# Nanobody design against an acyl carrier protein

The target was an acyl carrier protein from Desulfovibrionaceae.

Target sequence: MQQKTPEEFLQFLADVLMYDEAPLAMQEPFPALVFDSTGKLMLAAAVEQEYGFSLSLDDLVSCRTPGEVYELINKRA

Starting nanobody, numbered sequentially along the chain: QVQLVESGGGLVQAGGSLRLSCAASGRTRYIDNYGWFRQAPGKERESVAAINESSGDTHYADSVKGRFTISRDNSKNTVYLQMNSLKPEDTAVYYCAAVPLPLKFIEGNVRYWGQGTQVTVSS

Folding the sequences together gives this model.
């Protein structure tokens, strides 16, 4: 199981969400238009491709920050 | 960033052929569909053809089926549109488009566009 560093994880999120306008931060909320229902679908698919397990949209709706997604993914690992 | 660069457009007589190319570069890891849209003067942009990276599945607009073929060269990260039996109604600006995993190939889901290449079919 490969675990990303926080910096690697933030870059992974930027790549997945196609977001380069500003740096994402672990403890700051996602920009609202970035992590909408479409963004969550894209992230769930990318997580399945990278880590081999499924996240539900329900799992992701409880996440407000990149750090919360990071902890969710690491817990499933 | 992903960059899409089209080439191969031009002027051709009806019944002729052209091959369009779209070279993709940059961070393409999470793109799952590539394809082509076109826009004729005074008309809305329409989907022409798409290819799925994972399955190799292709889709075509009814107006081009049997005449156009989309394909991909994985080694060059390049998508091609072979256009045969061209008609004046195929005259348009052709745009390469990329859609991220897992979204369907529709205009509203396109995240990266090429700048377009003009195809003109004269009678």
């Amino acid at each position: 199981m490969q675990q990303k560093t926080p910096e690697e994880f933030l870059q992974f999120l930027a790549d997945v969400l196609m977001y380069d306008e500003a740096p994402l931060a672990m403890q700051e909320p996602f920009p609202a238009l970035v992590f909408d229902s479409t963004g969550k679908l894209m992230l769930a698919a990318a997580v399945e491709q990278e880590y081999g397990f499924s996240l539900s949209l329900d799992d992701l709706v409880s996440c407000r920050t990149p750090g919360e997604v990071y902890e969710l993914i690491n817990k499933r690992a | 960033q992903v960059q899409l660069v089209e080439s191969g457009g031009g002027l051709v007589q009806a019944g002729g052929s052209l091959r369009l190319s779209c070279a993709a570069s940059g961070r393409t890891r999470y793109i799952d569909n590539y394809g082509w849209f076109r826009q004729a003067p005074g008309k809305e942009r329409e989907s022409v053809a798409a290819i799925n990276e994972s399955s190799g599945d292709t889709h075509y607009a009814d107006s081009v089926k049997g005449r156009f073929t989309i394909s991909r060269d994985n080694s060059k990260n390049t998508v091609y549109l072979q256009m045969n039996s061209l008609k004046p109604e195929d005259t348009a600006v052709y745009y390469c488009a990329a859609v991220p995993l897992p979204l369907k190939f529709i205009e509203g889901n396109v995240r990266y566009w090429g700048q377009g290449t003009q195809v003109t079919v004269s009678s």

All structures and binding outcomes here were computed predictions, not measurements.

## Step 1: Y30W

The CDR1 replacement Y30W scored above the starting design. Tyrosine had rested against target F12, D15, V16, A46 and E50, hydrogen-bonding to E50. Tryptophan gave up E50, kept the rest and reached Q49. Its larger ring probably covered this partly nonpolar helical patch well enough to outweigh the lost bond. The variant became the template, the design on which further replacements were made.

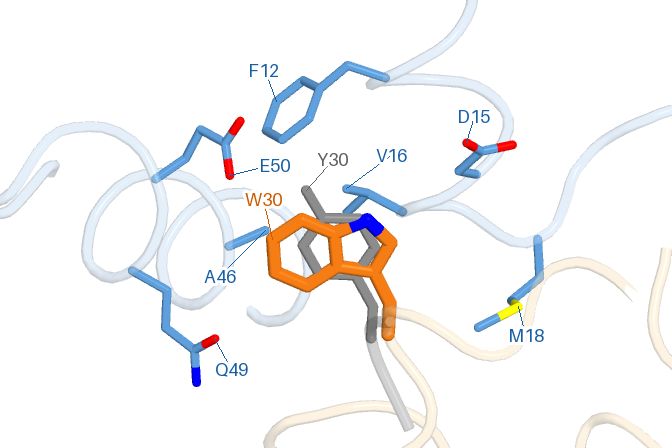
Y30W near target F12, V16, A46 and E50, with the old side chain gray, the new one orange and target residues blue. Dashes in these pictures mark polar contacts in a single prediction; only those that persist from model to model count as bonds in the text.

## Step 2: L101F/L103F/R111Y

With L101F/L103F/R111Y in CDR3, the nanobody came out far behind in the prediction and had no reliable placement. In the template, L101 had touched target A45 and Q49, L103 had met T38 and M42, and R111 had lain against M18. The added rings may have crowded the interface, but none could be blamed individually.

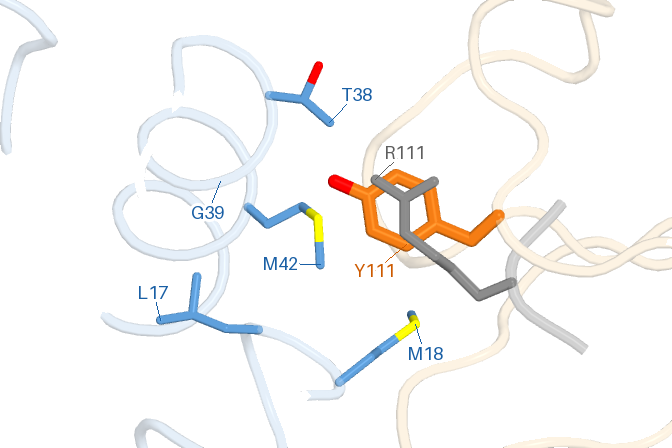
R111Y near target L17, M18 and M42.

## Step 3: N33A/S54N/L101F/K104P

N33A/S54N/L101F/K104P was expected to be a stronger binder and became the template. F101 kept leucine's contact with target A45 but lost Q49. Binder positions 33 (CDR1), 54 (CDR2) and 104 (CDR3) made no lasting contact before or after. Proline may have stiffened CDR3, although the contacts did not explain the gain.

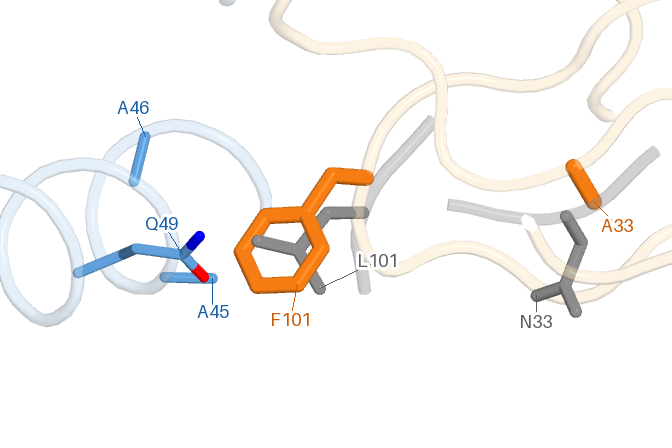
L101F and N33A, with target A45, A46 and Q49.

## Step 4: I31T/P102N/L103S

By the model, I31T/P102N/L103S was far less likely to bind, and its position was uncertain. In CDR1, I31 had only grazed target M18, while P102 had covered M42 and A45 beside L103. Turning both CDR3 residues polar plausibly spoiled the nonpolar cover over target M42.

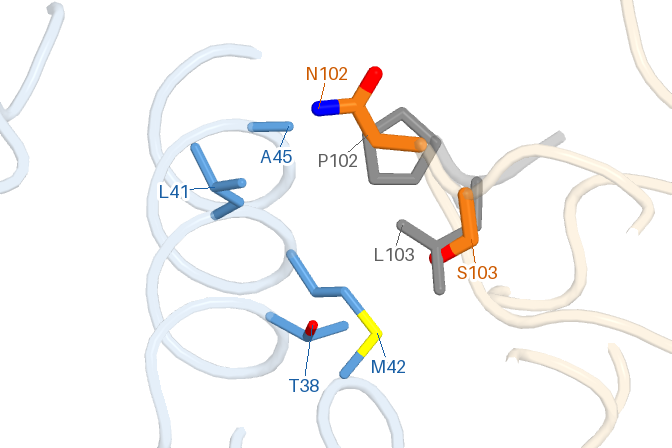
P102N and L103S near target T38, L41, M42 and A45.

## Step 5: L103Q

L103Q alone scored far below the template. Leucine had packed against target T38 and M42, whereas the glutamine variant had no dependable pose. An amide is costly to bury without hydrogen-bond partners, which suggested that this site preferred hydrocarbon.

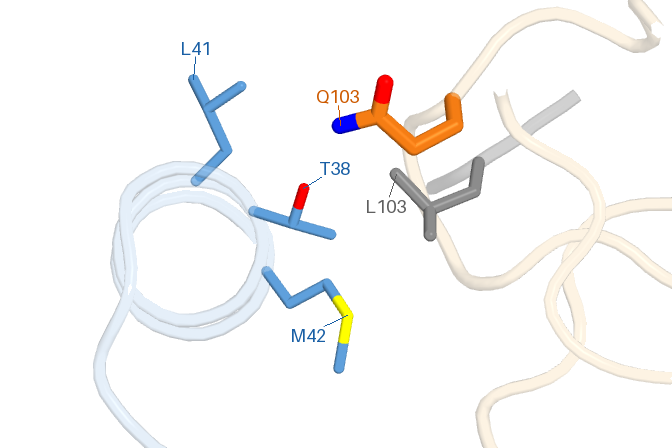
L103Q beside target T38, L41 and M42.

## Step 6: I31N/R111E/Y112F

I31N/R111E/Y112F fell far behind in the prediction, leaving no credible complex. All three original residues had bordered target M18, I31 only lightly. Glutamate reversed a charge in the neighborhood of target D20, so repulsion was one possible cause, though it was not isolated.

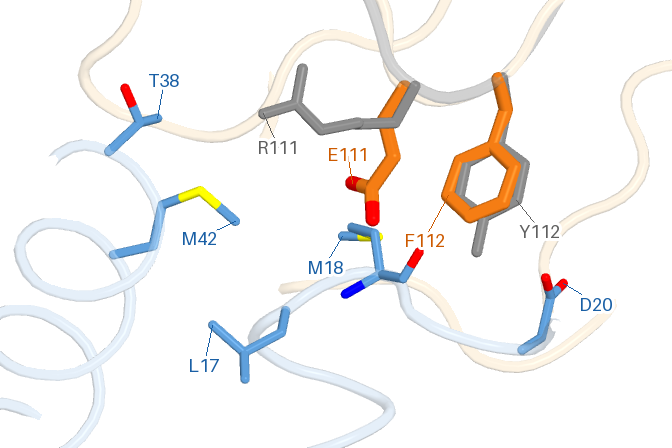
R111E and Y112F, laid onto the template's pose, near target M18 and D20.

## Step 7: L103G

L103G was expected to be a much weaker binder, and the model could not place it confidently. Glycine removed the side chain that had met target T38 and M42 and could also have loosened the loop. Merely avoiding a polar side chain was apparently not enough.

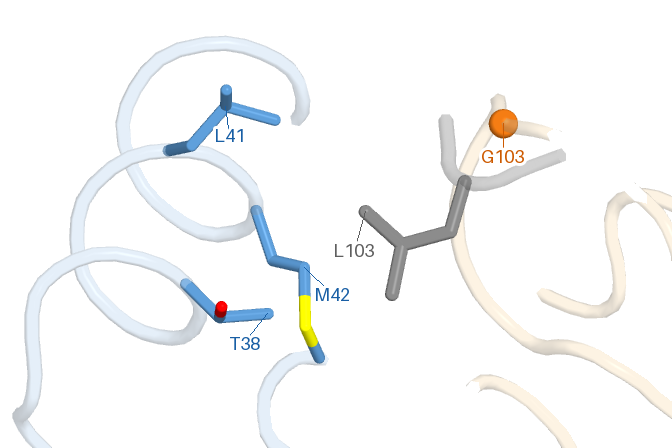
L103G, laid onto the template's pose, beside target T38 and M42.

## Step 8: W30G/R111L/Y112K

W30G/R111L/Y112K scored far below the template and yielded no trustworthy pose. Glycine deleted the ring spanning target F12, D15, V16, A46 and Q49, while the other replacements altered residues lying against M18. Losing the ring seemed the likeliest cause, but both patches had changed together.

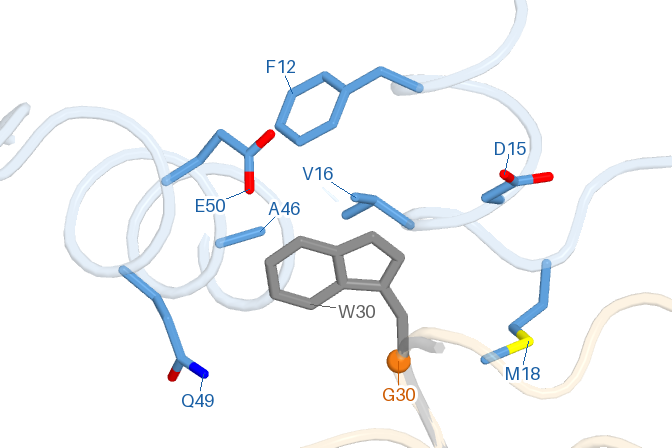
W30G, laid onto the template's pose, facing target F12, V16 and A46.

## Step 9: L103H

L103H made binding far less likely, by the model, with no settled arrangement of the partners. Histidine offered bulk, but its flat, polar ring probably matched target T38 and M42 poorly compared with leucine's branched hydrocarbon.

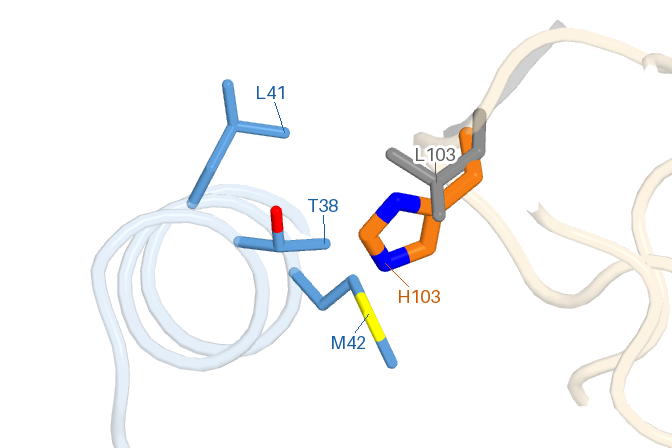
L103H, laid onto the template's pose, near target T38, L41 and M42.

## Step 10: W30F/I31L/F101I/L103M

W30F/I31L/F101I/L103M came out far behind in the prediction. F30 lost target Q49, L31 settled against M18, I101 added A46 to A45, and M103 kept T38 but traded M42 for L41. Elsewhere, binder R27 gained a salt bridge to target D20, Q1 exchanged its backbone hydrogen bond to D20 for another hydrogen bond, and R29 approached the like-charged target K4.

The smaller ring, the departure from M42 and the repulsion could each have contributed. New contacts did not guarantee a better prediction, even with chemically conservative replacements.

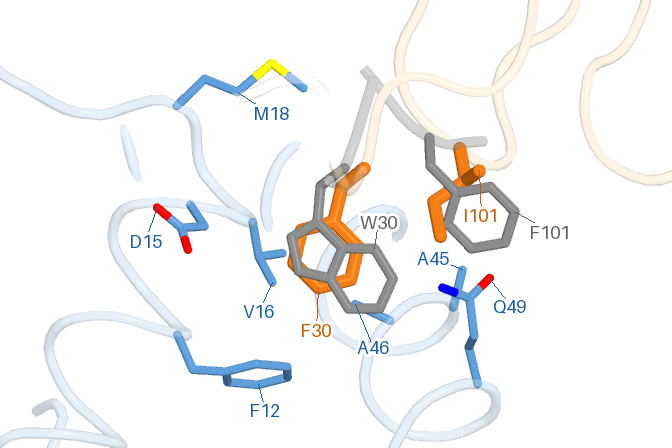
W30F and F101I near target F12, V16, A45 and A46.

## Step 11: W30Y/D32N/F101L/N109G

W30Y/D32N/F101L/N109G was expected to be a far weaker binder than the template. Y30 regained its hydrogen bond to target E50 but lost Q49, which L101 picked up alongside A45. Binder positions 32 (CDR1) and 109 (CDR3) had no steady contact in either form. Reverting to tyrosine probably cost something, as step 1 suggested, but the contacts did not explain so large a drop.

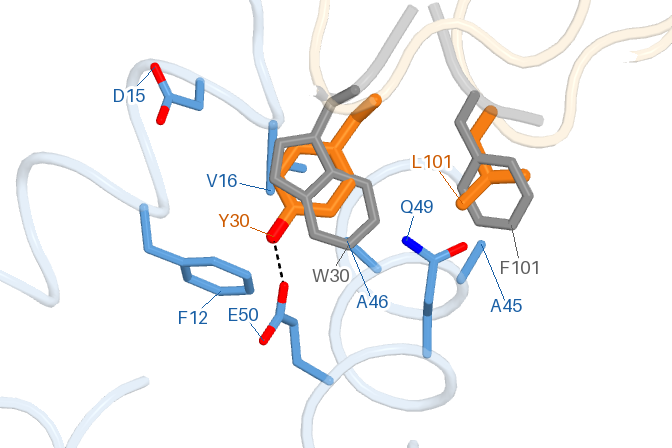
W30Y and F101L with target V16, A45, Q49 and E50.

## Step 12: R29S

The single CDR1 replacement R29S scored far below the template, and its pose was unreliable. Arginine had only brushed target Q49 and E50 in the template, though it had formed a salt bridge with E50 in the starting design. Its reach and positive charge may have helped orient the nanobody on this acidic target.

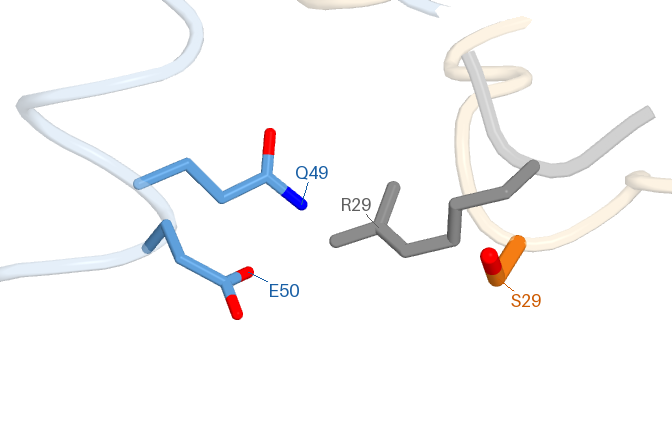
R29S near target Q49 and E50.

## Step 13: W30Y/Y34F/E53K/F101L

W30Y/Y34F/E53K/F101L finished behind the template in the prediction. Y30 again hydrogen-bonded to target E50 in place of touching Q49, L101 kept A45, and binder Q1 lost its backbone hydrogen bond to target D20. Binder positions 34 and 53 made no persistent contact before or after. The result again fitted a preference for tryptophan at position 30.

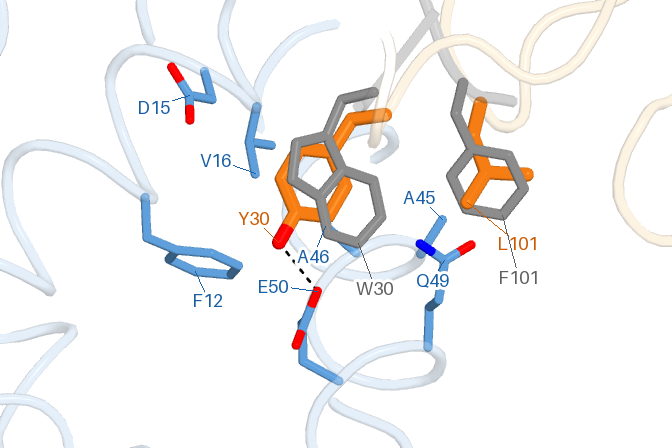
W30Y and F101L beside target F12, A45, Q49 and E50.

## Step 14: R27Q/I31M/P100F/L103V

The model rated R27Q/I31M/P100F/L103V far less likely to bind and found no convincing placement. In CDR1, R27 had touched target Q11 and formed a salt bridge with D15, and I31 had skimmed M18. In CDR3, P100 had contacted M18 and M42. Removing the charge, enlarging the proline or shortening L103 could each have been responsible.

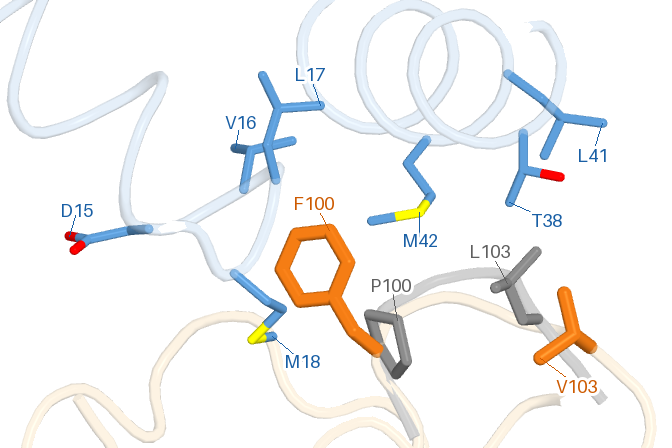
P100F and L103V, laid onto the template's pose, near target M18, T38 and M42.

## Step 15: P100M

P100M by itself scored far below the template, without a dependable pose. Proline had sat against target M18 and M42. Because methionine is also nonpolar, the loss suggested that proline's compact shape or its restraint on the CDR3 backbone mattered.

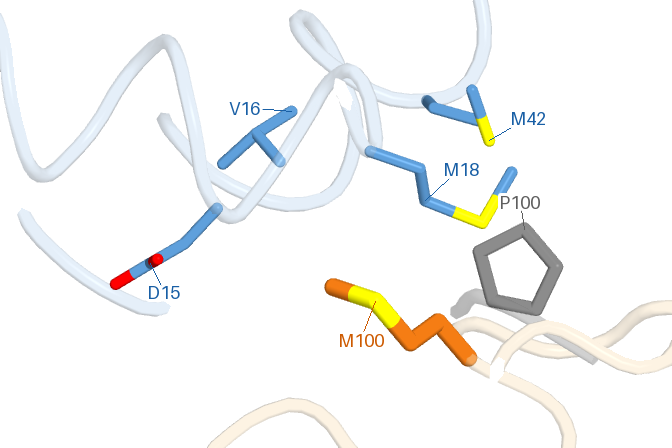
P100M near target V16, M18 and M42.

## Step 16: R29D/F101P/Y112V

R29D/F101P/Y112V was expected to be a much weaker binder and could not be positioned reliably. Aspartate put a negative charge where arginine had approached target E50. The other replacements removed the rings that had touched target A45 and M18. Repulsion and lost packing were both plausible.

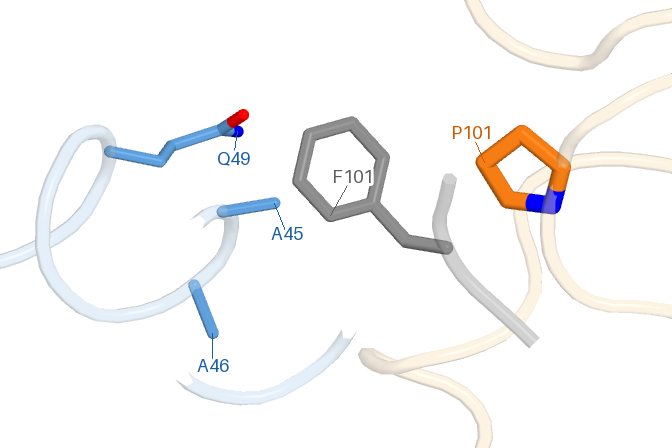
F101P, laid onto the template's pose, with target A45, A46 and Q49.

## Step 17: R29L

R29L came out behind in the prediction, though less severely than R29S. Leucine left target Q49 and E50 and just reached D15. Binder Q1 gained a backbone-to-backbone hydrogen bond with target M18, and R27 gained contacts with A14 and M18. However, L103 lost T38 and M42, and R111 lost M18. This shift suggested that arginine in CDR1 helped keep CDR3 seated.

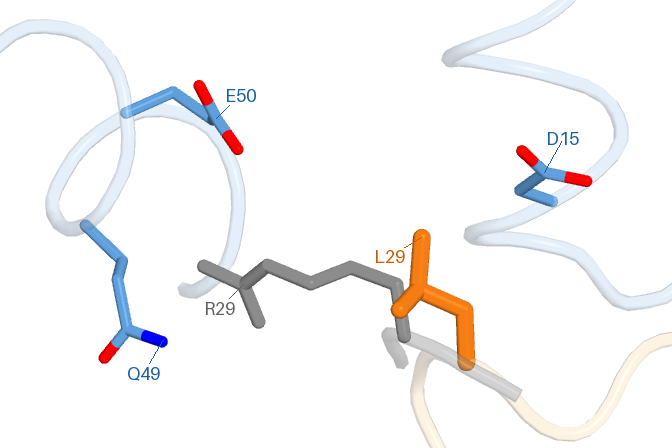
R29L with target D15, Q49 and E50.

## Step 18: D32N/E53K/Y112R

D32N/E53K/Y112R scored above the template and was kept. Y112 had simply packed against target M18. R112 retained that contact, hydrogen-bonded to the M18 backbone and formed a salt bridge with D20, while framework residue V2 also reached M18.

Binder positions 32 and 53 still made no steady contact, but removing their negative charges may have suited the acidic target. R112 offered the most direct explanation, although it was never tested alone.

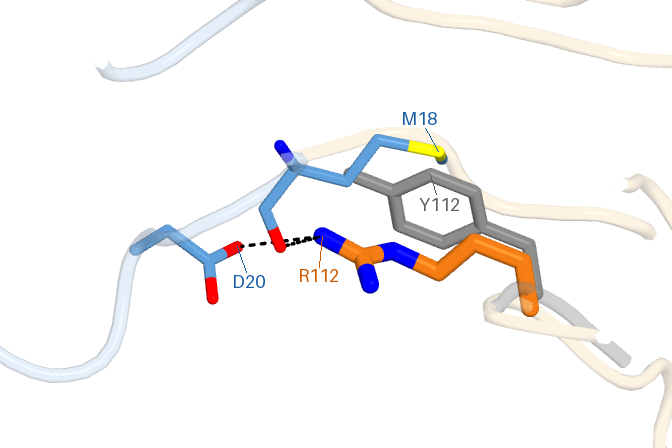
Y112R beside target M18 and D20.

## What the predictions favored

The best design carried Y30W, N33A/S54N/L101F/K104P and D32N/E53K/Y112R. It had a confidently modelled interface and was expected to be a far stronger binder than the starting nanobody.

Final sequence: QVQLVESGGGLVQAGGSLRLSCAASGRTRWINAYGWFRQAPGKERESVAAINKNSGDTHYADSVKGRFTISRDNSKNTVYLQMNSLKPEDTAVYYCAAVPFPLPFIEGNVRRWGQGTQVTVSS

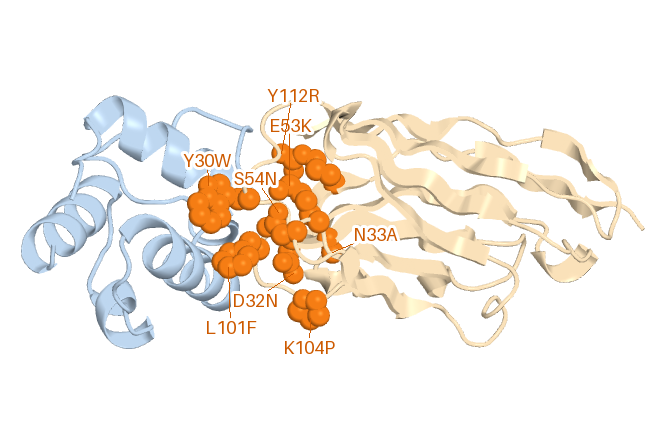
The final complex, with the target pale blue, the binder pale orange and side chains differing from the start as orange spheres.

The predictions favored a nonpolar core in the interface. At binder position 30, tryptophan suited target F12, V16 and A46 better than tyrosine. In CDR3, compact P100 and branched L103 lay against target M42, supported by P102, with F101 on target A45.

Around that core, the predictions favored arginines facing acidic residues: binder R27 at target D15, R29 at E50 and R112 at D20. Binder R111 and R112 also packed against target M18. Evidence for R27, F101, P102, R111 and R112 came only from contacts and combined replacements.

The clearest changes to avoid, by the model, were polar residues or glycine at 103, methionine for proline at 100, loss of arginine at 29 and a smaller side chain at 30.